# Nanobody mutants against a cAMP regulatory protein

The target is a cAMP regulatory protein from Betaproteobacteria, possibly just one domain of it.

Target sequence: METVRFLQQQPLFGGVGDAATQAIMQLMRPQEFAAGEVIVHEGDDGDSLFVICSGTVEVLKACPTAADPLGKRIAVLGVGDVFGEMELIDMQHRSASIRTLEPVRVLALDNGSLFRVYESDPPTFTLIVMNLARELSRRLRCIDDLAVRSPGTAAPATSD

Starting nanobody, numbered sequentially like the target: QVQLQESGGGLVQAGGSLRLSCAASEHSFSNYAMGWFRQAPGKEREFVAAILRYDGSTYYADSVKGRFTISRDNAKRTQYLQMSSLKPEDTAVYYCAANGSGFGGVIFDNMDYWGQGTQVTVSS

Structure prediction before any mutation:
């Protein structure tokens, strides 16, 4: 079982106090997966984010030239990392598949549970949303830098 | 702001070994997920190895597993890629990459920081 301290160390829970973290943890669903299992398929409906508590996963995006039916590996995520957060916010289909590289434990937080946090503790809900927004802002900045500095990819030299 | 500088590339015969180094300009190095990528002429950049931030877990591409070892020395702010049993297919420019603190593992097309690359050429 994951601890309040573990969750508080993760960026998603930045600034969230002990009691609030405990309450959110009770709304999260623990799940376990064996090596090679697909937690999320690209294109599926989804309304949950996942916090990795142990193990590693790979992120796969459909690619016509890839040997793997799920596509090309675009990331590897480990303990403390979050996936599925985009669909929690925008309620769109899953943008990539997530497959385990070893046995994995996660905590899942669905949109309905996040809404209960909003109803009972709006300041904590606000912190969670701000933490998600901060991560998305960081990723957007990295995309700009990557496009400029990545060898062998077309530079976005004429940025809009 | 992290600057990454690779070194240790060169020409080596098949079956040989090389050690690549990647020096970082910043403290807090231990909080970064780090990796090595490579790109051969006419091919897309591909993932080689990762060392993850939280528990230092390592992960390798299937093509190099058992032959390459990633490690880091936080005191020297340097990560290493020890390459052994080198093959001509390993010929590429090798890039060091890192994500800053916060969310993240190794995101192959979205790493925060990249080095300029070092050439490794393996002759038969």
């Amino acid at each position: 079982m994951e601890t309040v301290r573990f969750l508080q160390q993760q960026p998603l829970f930045g600034g969230v106090g002990d009691a609030a973290t405990q309450a959110i943890m009770q709304l999260m669903r623990p799940q376990e997966f064996a090596a090679g299992e697909v937690i999320v398929h690209e294109g599926d409906d989804g309304d949950s984010l996942f916090v990795i508590c142990s193990g590693t996963v790979e992120v796969l995006k459909a690619c016509p030239t890839a040997a793997d039916p799920l596509g090309k590996r675009i990331a590897v995520l480990g303990v403390g990392d979050v996936f599925g957060e985009m669909e929690l916010i925008d309620m769109q289909h899953r943008s990539a598949s997530i497959r385990t590289l070893e046995p994995v434990r996660v905590l899942a937080l669905d949109n309905g549970s996040l809404f209960r946090v909003y109803e009972s503790d709006p300041p904590t809900f606000t912190l969670i949303v701000m933490n998600l927004a901060r991560e998305l802002s960081r990723r957007l900045r990295c995309i700009d830098d990557l496009a400029v500095r990545s060898p062998g990819t077309a530079a976005p030299a004429t940025s809009d | 702001q992290v600057q990454l500088q690779e070194s240790g590339g060169g020409l080596v015969q098949a079956g040989g070994s090389l050690r690549l180094s990647c020096a970082a300009s910043e403290h807090s190095f231990s909080n970064y997920a780090m990796g090595w990528f490579r790109q051969a002429p006419g091919k897309e950049r591909e993932f080689v190895a990762a060392i993850l931030r939280y528990d230092g877990s390592t992960y390798y591409a299937d093509s190099v597993k058992g032959r390459f070892t990633i490690s880091r020395d936080n005191a020297k702010r340097t990560q290493y890629l020890q390459m052994s049993s080198l093959k001509p297919e390993d010929t590429a420019v090798y890039y060091c990459a890192a994500n800053g603190s916060g969310f993240g593992g190794v995101i192959f097309d979205n790493m925060d920081y990249w080095g300029q690359g070092t050439q490794v050429t393996v002759s038969s």

All structures and binding outcomes here are computed, and none comes from an experiment.

## 1. CDR3 position 104

The first mutant changes G to T at position 104, where the glycine only brushes target D81 and R138. Predicted binding is essentially unchanged. Threonine grazes target L77, D81, E135 and R139, apparently fitting without gaining a real hold. The starting design remains the running best.

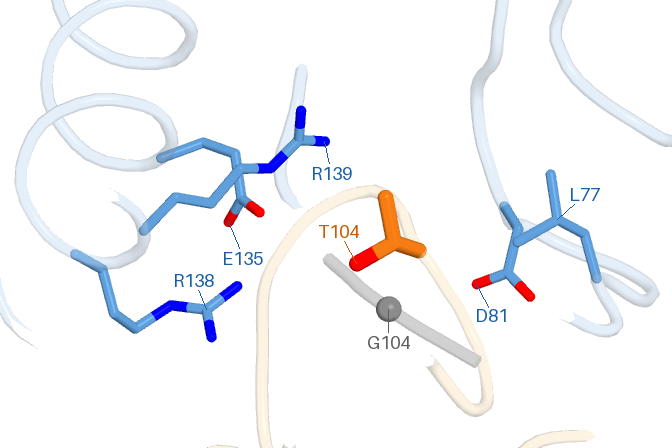
G to T at position 104 near target L77, D81, E135, R138 and R139, with the old side chain gray, the new one orange and target residues blue. Throughout, dashed lines are the polar contacts of just the one model drawn; some don't hold up in repeat predictions, and the text doesn't count them.

## 2. CDR3 position 107

Next is I to Y at position 107, where isoleucine rests against target A75. The change is predicted to strengthen binding and is carried forward. Tyrosine keeps A75, adds contact with target L77 and R139, and hydrogen-bonds to that arginine. Its longer reach and polar tip probably suit this partly nonpolar, partly charged surface.

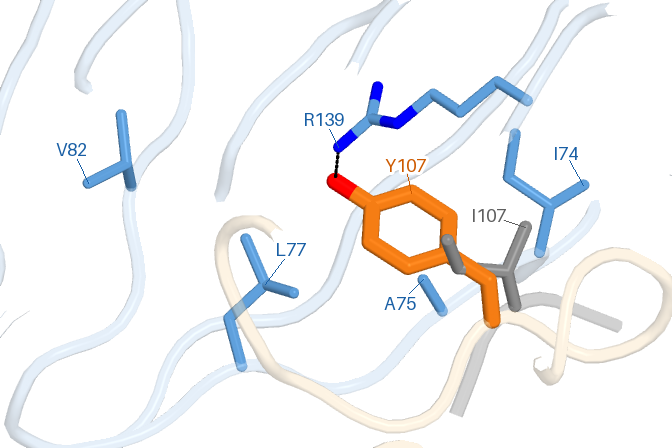
I to Y at position 107, with target A75, L77 and R139.

## 3. CDR3 position 103

This mutant changes F to H at position 103. The phenylalanine nestles among target P11, L12, V82, E85, L132 and E135, with a backbone hydrogen bond to E135. The swap is computed to be unfavorable. Histidine only skims target P11, E135, R138 and R139, suggesting that a smaller, polar ring fills this largely hydrophobic pocket poorly.

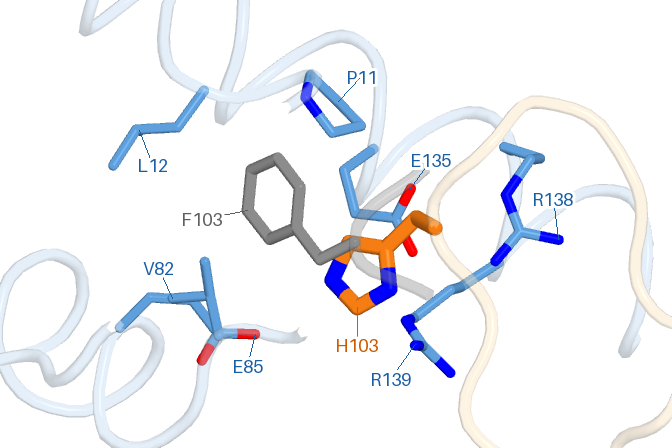
F to H at position 103, among target P11, L12, V82 and E135.

## 4. CDR3 position 109

Here the change is D to V at position 109, whose aspartate has just a glancing contact with target L146. By the score, the mutant is far inferior. Valine makes similarly slight contact with target I74, so the contacts do not explain the drop.

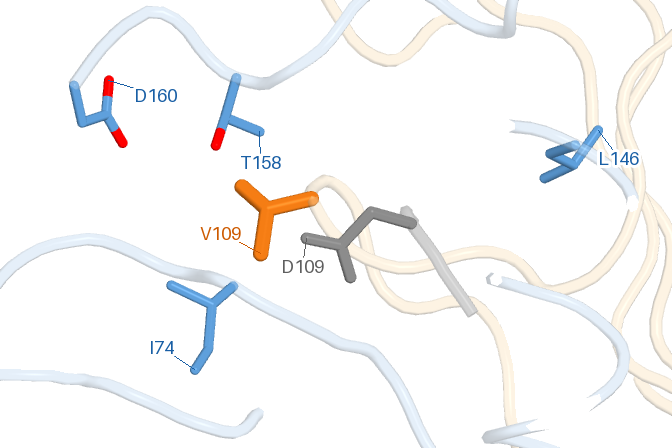
D to V at position 109, with target I74 and L146.

## 5. CDR2 position 54 and CDR3 position 108

Two changes come together: Y to L at position 54 and F to W at position 108. The tyrosine touches target F6 and V79 and hydrogen-bonds to Q9. The phenylalanine lies along the target strand from R73 to V76, pairing backbones with I74.

The pair is computed to be favorable, and both changes enter the running best. L54 retains only V79, while W108 keeps the strand contacts and adds a hydrogen bond to the R73 backbone. Binder L52 also gains contact with target V76. The indole NH is a plausible contributor, but this mutant cannot separate the two changes.

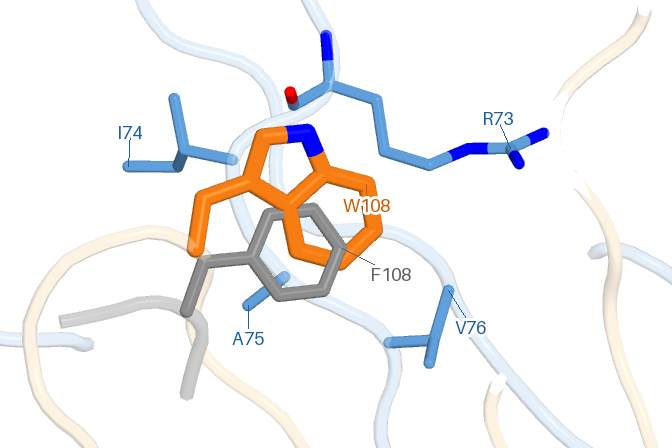
F to W at position 108, beside target R73, I74, A75 and V76.

## 6. CDR2 position 53 and CDR3 position 110

This mutant combines R to K at position 53 with N to D at position 110. The arginine forms a salt bridge with target D81, leans on G80, and hydrogen-bonds to Q10 and the G80 backbone. The asparagine touches target C142.

Together they are predicted to weaken binding. K53 keeps the salt bridge and G80 contact but loses both hydrogen bonds, while D110 trades C142 for a salt bridge with target R139. Losing arginine's multiple donors may outweigh the new charge pair, though either change could be responsible.

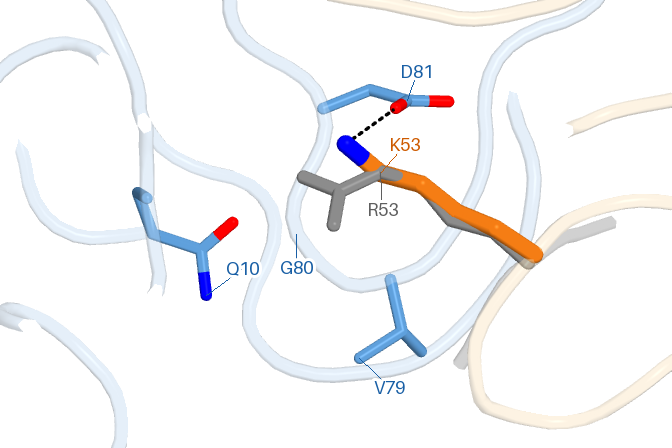
R to K at position 53, with target Q10, G80 and D81.

## 7. CDR3 positions 105 and 110

Now G to H at position 105 accompanies N to S at position 110. The glycine's backbone hydrogen-bonds to target D81, and the asparagine sits against target C142. The combination is computed to be strongly unfavorable. No reliable binding arrangement emerges, so new contacts cannot be read. Histidine may crowd the interface, but its effect is not isolated.

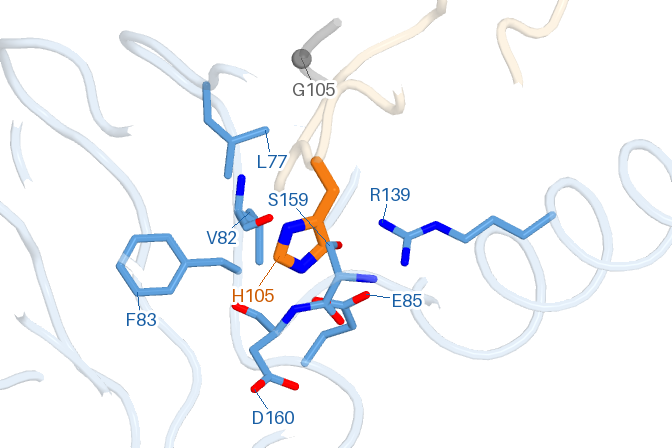
G to H at position 105, overlaid on the earlier design's pose near target L77, V82 and F83.

## 8. CDR3 position 107

The change is Y to F at position 107, where tyrosine now contacts target A75 and L77. The mutant is inferior by the score. Phenylalanine keeps both contacts, although binder L52 loses target V76. The hydroxyl seems to matter, perhaps through nearby target R139, but that earlier hydrogen bond is not seen in the running best.

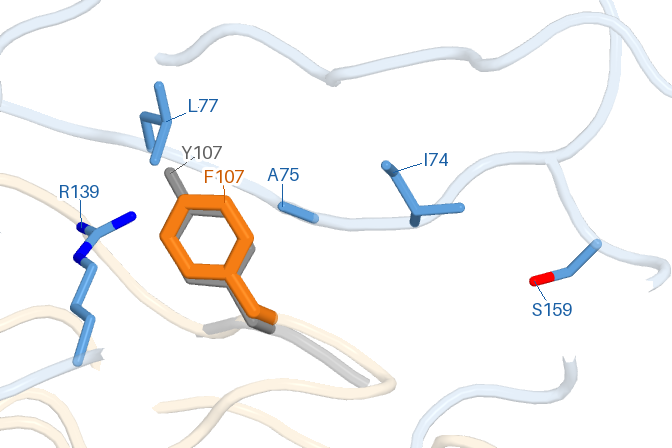
Y to F at position 107, with target A75, L77 and R139.

## 9. CDR3 position 111

This mutant changes M to F at position 111, a residue that only grazes target C142. It is predicted to weaken binding greatly. Phenylalanine is just as peripheral, yet binder L52 and W108 both lose target V76. The rigid ring may disturb the nanobody's loop packing and so shift the interface indirectly.

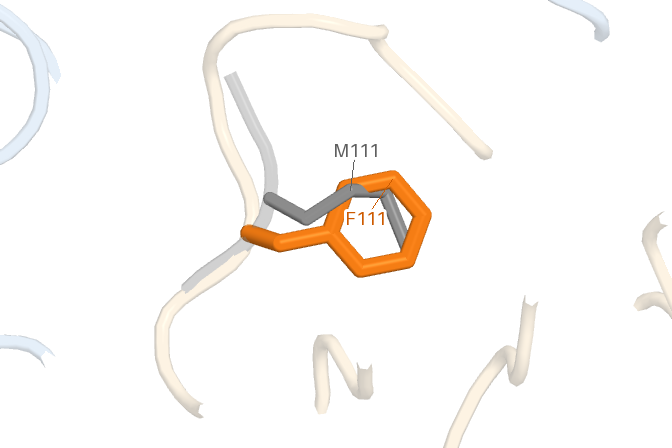
M to F at position 111, with no target residue close enough to draw.

## 10. CDR3 position 107

Next comes Y to L at position 107, replacing the ring that covers target A75 and L77. The computed effect is unfavorable. Leucine merely brushes target I74, A75 and L77, although binder F103 gains a backbone hydrogen bond to target R139. With isoleucine and phenylalanine also trailing tyrosine, both ring and hydroxyl appear useful.

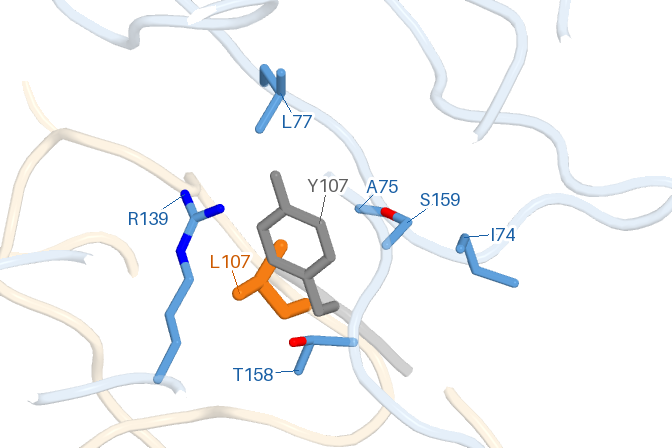
Y to L at position 107, with target I74, A75 and L77.

## 11. CDR3 position 105

G to A at position 105 adds one methyl group where the binder's backbone bonds to target D81. The result is far inferior by the score, and the complex cannot be modelled with confidence. There may be no room for a side chain, or the loop may need a backbone shape that only glycine readily adopts.

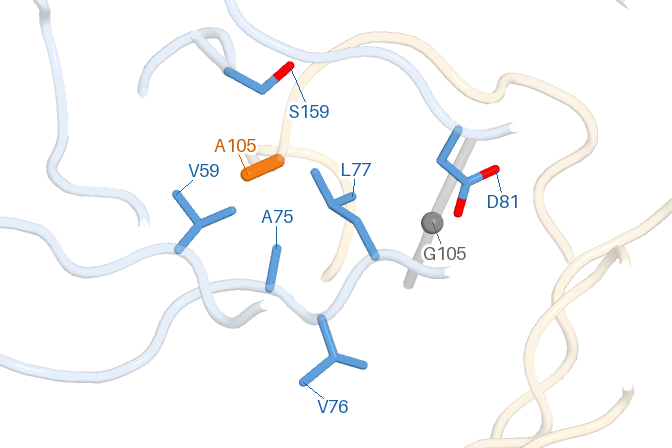
G to A at position 105, overlaid on the earlier design's pose near target V76, L77 and D81.

## 12. CDR3 position 105

G to E at position 105 puts an acid in place of the glycine bonded to target D81. Binding is predicted to weaken sharply, again with no dependable placement on the target. Repulsion from D81 could contribute, but neutral alanine also fares badly, so losing glycine is the likelier cause.

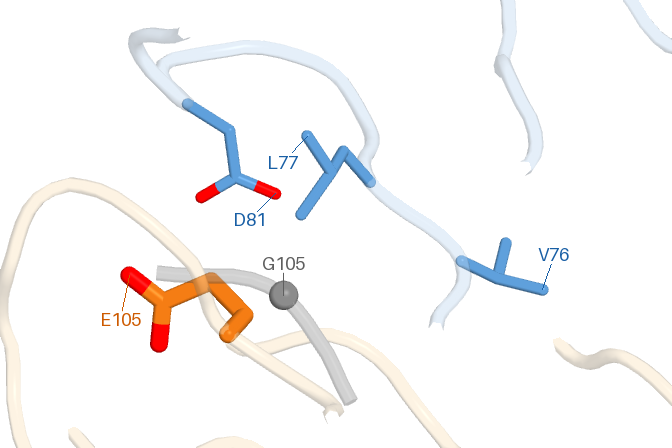
G to E at position 105, with target V76, L77 and D81.

## 13. CDR2 position 50

This mutant changes A to F at position 50, where alanine just reaches target V76. It is computed to be highly unfavorable. The ring does settle against V76, but binder L52 loses that contact. The added bulk probably displaces neighbors that already fit.

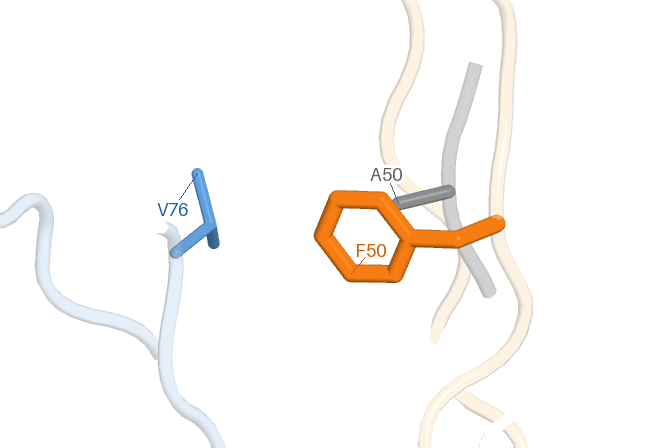
A to F at position 50, beside target V76.

## 14. CDR3 position 109

D to K at position 109 reverses the charge of a residue that, in the running best, touches target P156. The score places this mutant far below the running best. Lysine finds no consistent target partner. Since valine is also costly, aspartate may help shape CDR3, though the contacts do not establish that.

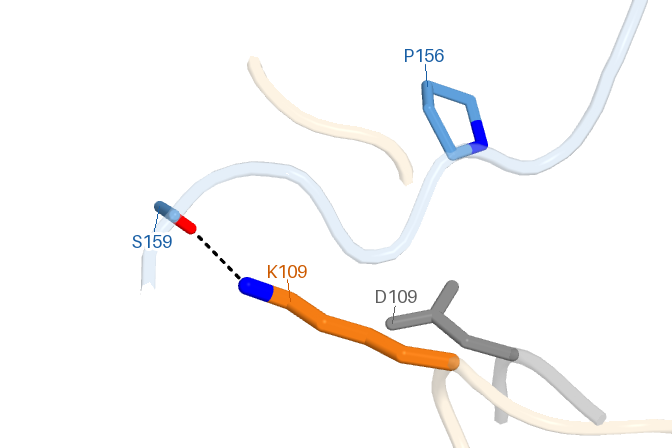
D to K at position 109, with target P156 and S159.

## 15. CDR3 position 102

Here the change is G to V at position 102, which lightly touches target P11 and E135. It is predicted to weaken binding. Valine presses more closely against both, but binder F103 loses target L12 and V82 while gaining R139. The new side chain seems to pull its neighbor partly out of the pocket.

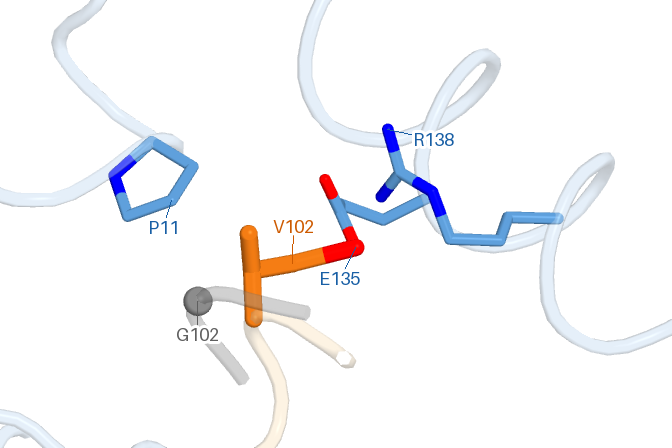
G to V at position 102, with target P11, E135 and R138.

## 16. CDR3 positions 102 and 103

This mutant pairs G to R at position 102 with F to Y at position 103. The glycine skims target P11 and E135, and the phenylalanine fills the pocket that includes target L12, V82 and L132. The pair is inferior by the score. R102 contacts target P11 and R138, bringing two positive charges together, while Y103 retains only V82 and E135. Repulsion, a poorer pocket fit or both could be responsible.

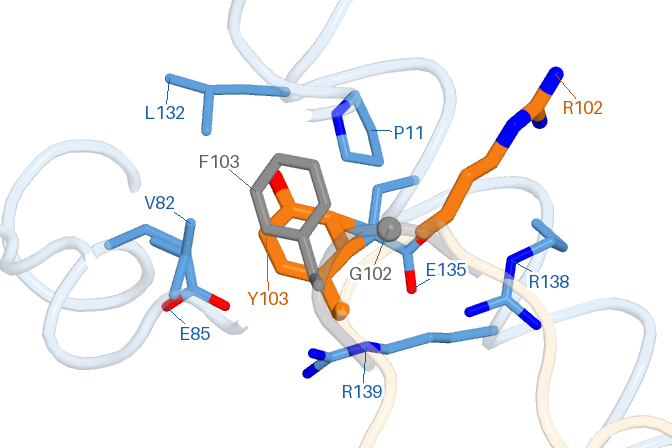
G to R at position 102 and F to Y at position 103, with target P11, V82, E135 and R138.

## 17. CDR2 position 59

The change is Y to L at position 59, where tyrosine lies against target L101. It is predicted to strengthen binding and joins the running best. Leucine contacts target V76 instead, probably rounding out the hydrophobic cluster that binder L52 and W108 form there.

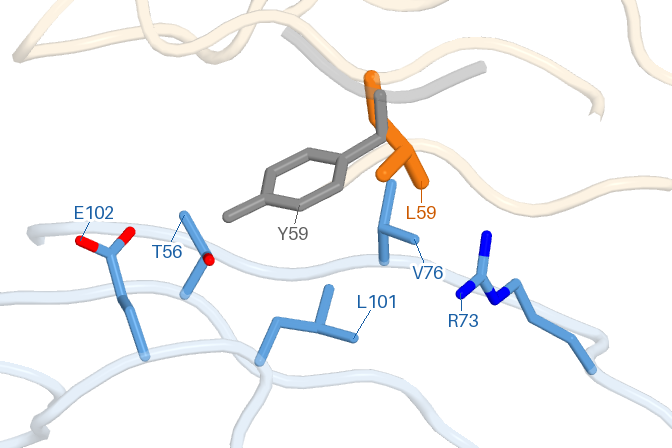
Y to L at position 59, with target V76 and L101.

## 18. CDR3 position 108

W to F at position 108 replaces the indole that spans target R73 to V76 and hydrogen-bonds to the R73 backbone. The reversal is computed to be unfavorable. Phenylalanine keeps the I74 backbone pairing but loses the R73 hydrogen bond and V76 contact. Binder L52 shifts from target V76 to L77, while binder V106 picks up V76. This isolates a benefit of tryptophan, probably from its size and NH.

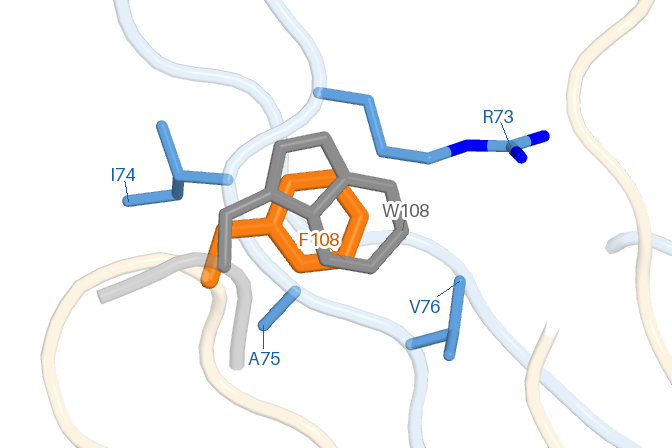
W to F at position 108, beside target R73, I74, A75 and V76.

## What the predictions favor

The best design is mutant 17, far superior to the start by the score, with a moderately confident predicted interface. It carries Y to L at positions 54 and 59, I to Y at position 107, and F to W at position 108.

Final sequence: QVQLQESGGGLVQAGGSLRLSCAASEHSFSNYAMGWFRQAPGKEREFVAAILRLDGSTLYADSVKGRFTISRDNAKRTQYLQMSSLKPEDTAVYYCAANGSGFGGVYWDNMDYWGQGTQVTVSS

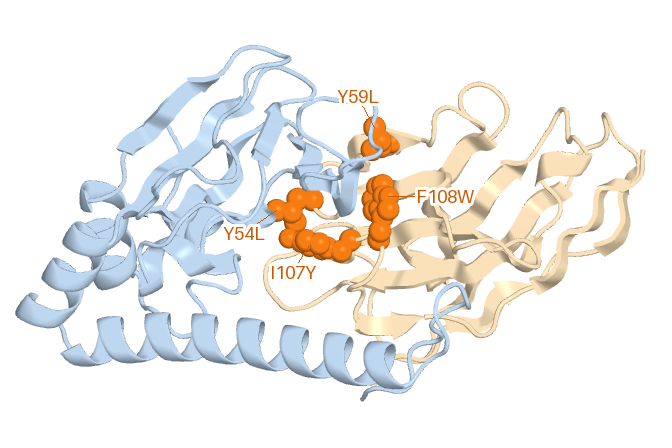
The final complex, with the target pale blue, the binder pale orange and the changed side chains as orange spheres.

The predictions favor a CDR3 that pairs its backbone with the target strand, binder V106 with target V76 and binder W108 with target I74. Three aromatic positions each have their own preference: nonpolar F103 for the target's L12/V82/L132 pocket, hydroxyl-bearing Y107 over target A75 and L77, and W108 for coverage plus a hydrogen bond to target R73.

Binder L52 and L59 supply moderate hydrophobic bulk around target V76. Binder R53 and D112 provide complementary charges for target D81 and R138, though neither is tested alone.

The predictions also favor keeping binder G105, G102 and D109, and avoiding large rings at positions 50 and 111. On this target, a new contact tends not to pay when it dislodges binder F103 from its pocket or breaks up the cluster around target V76.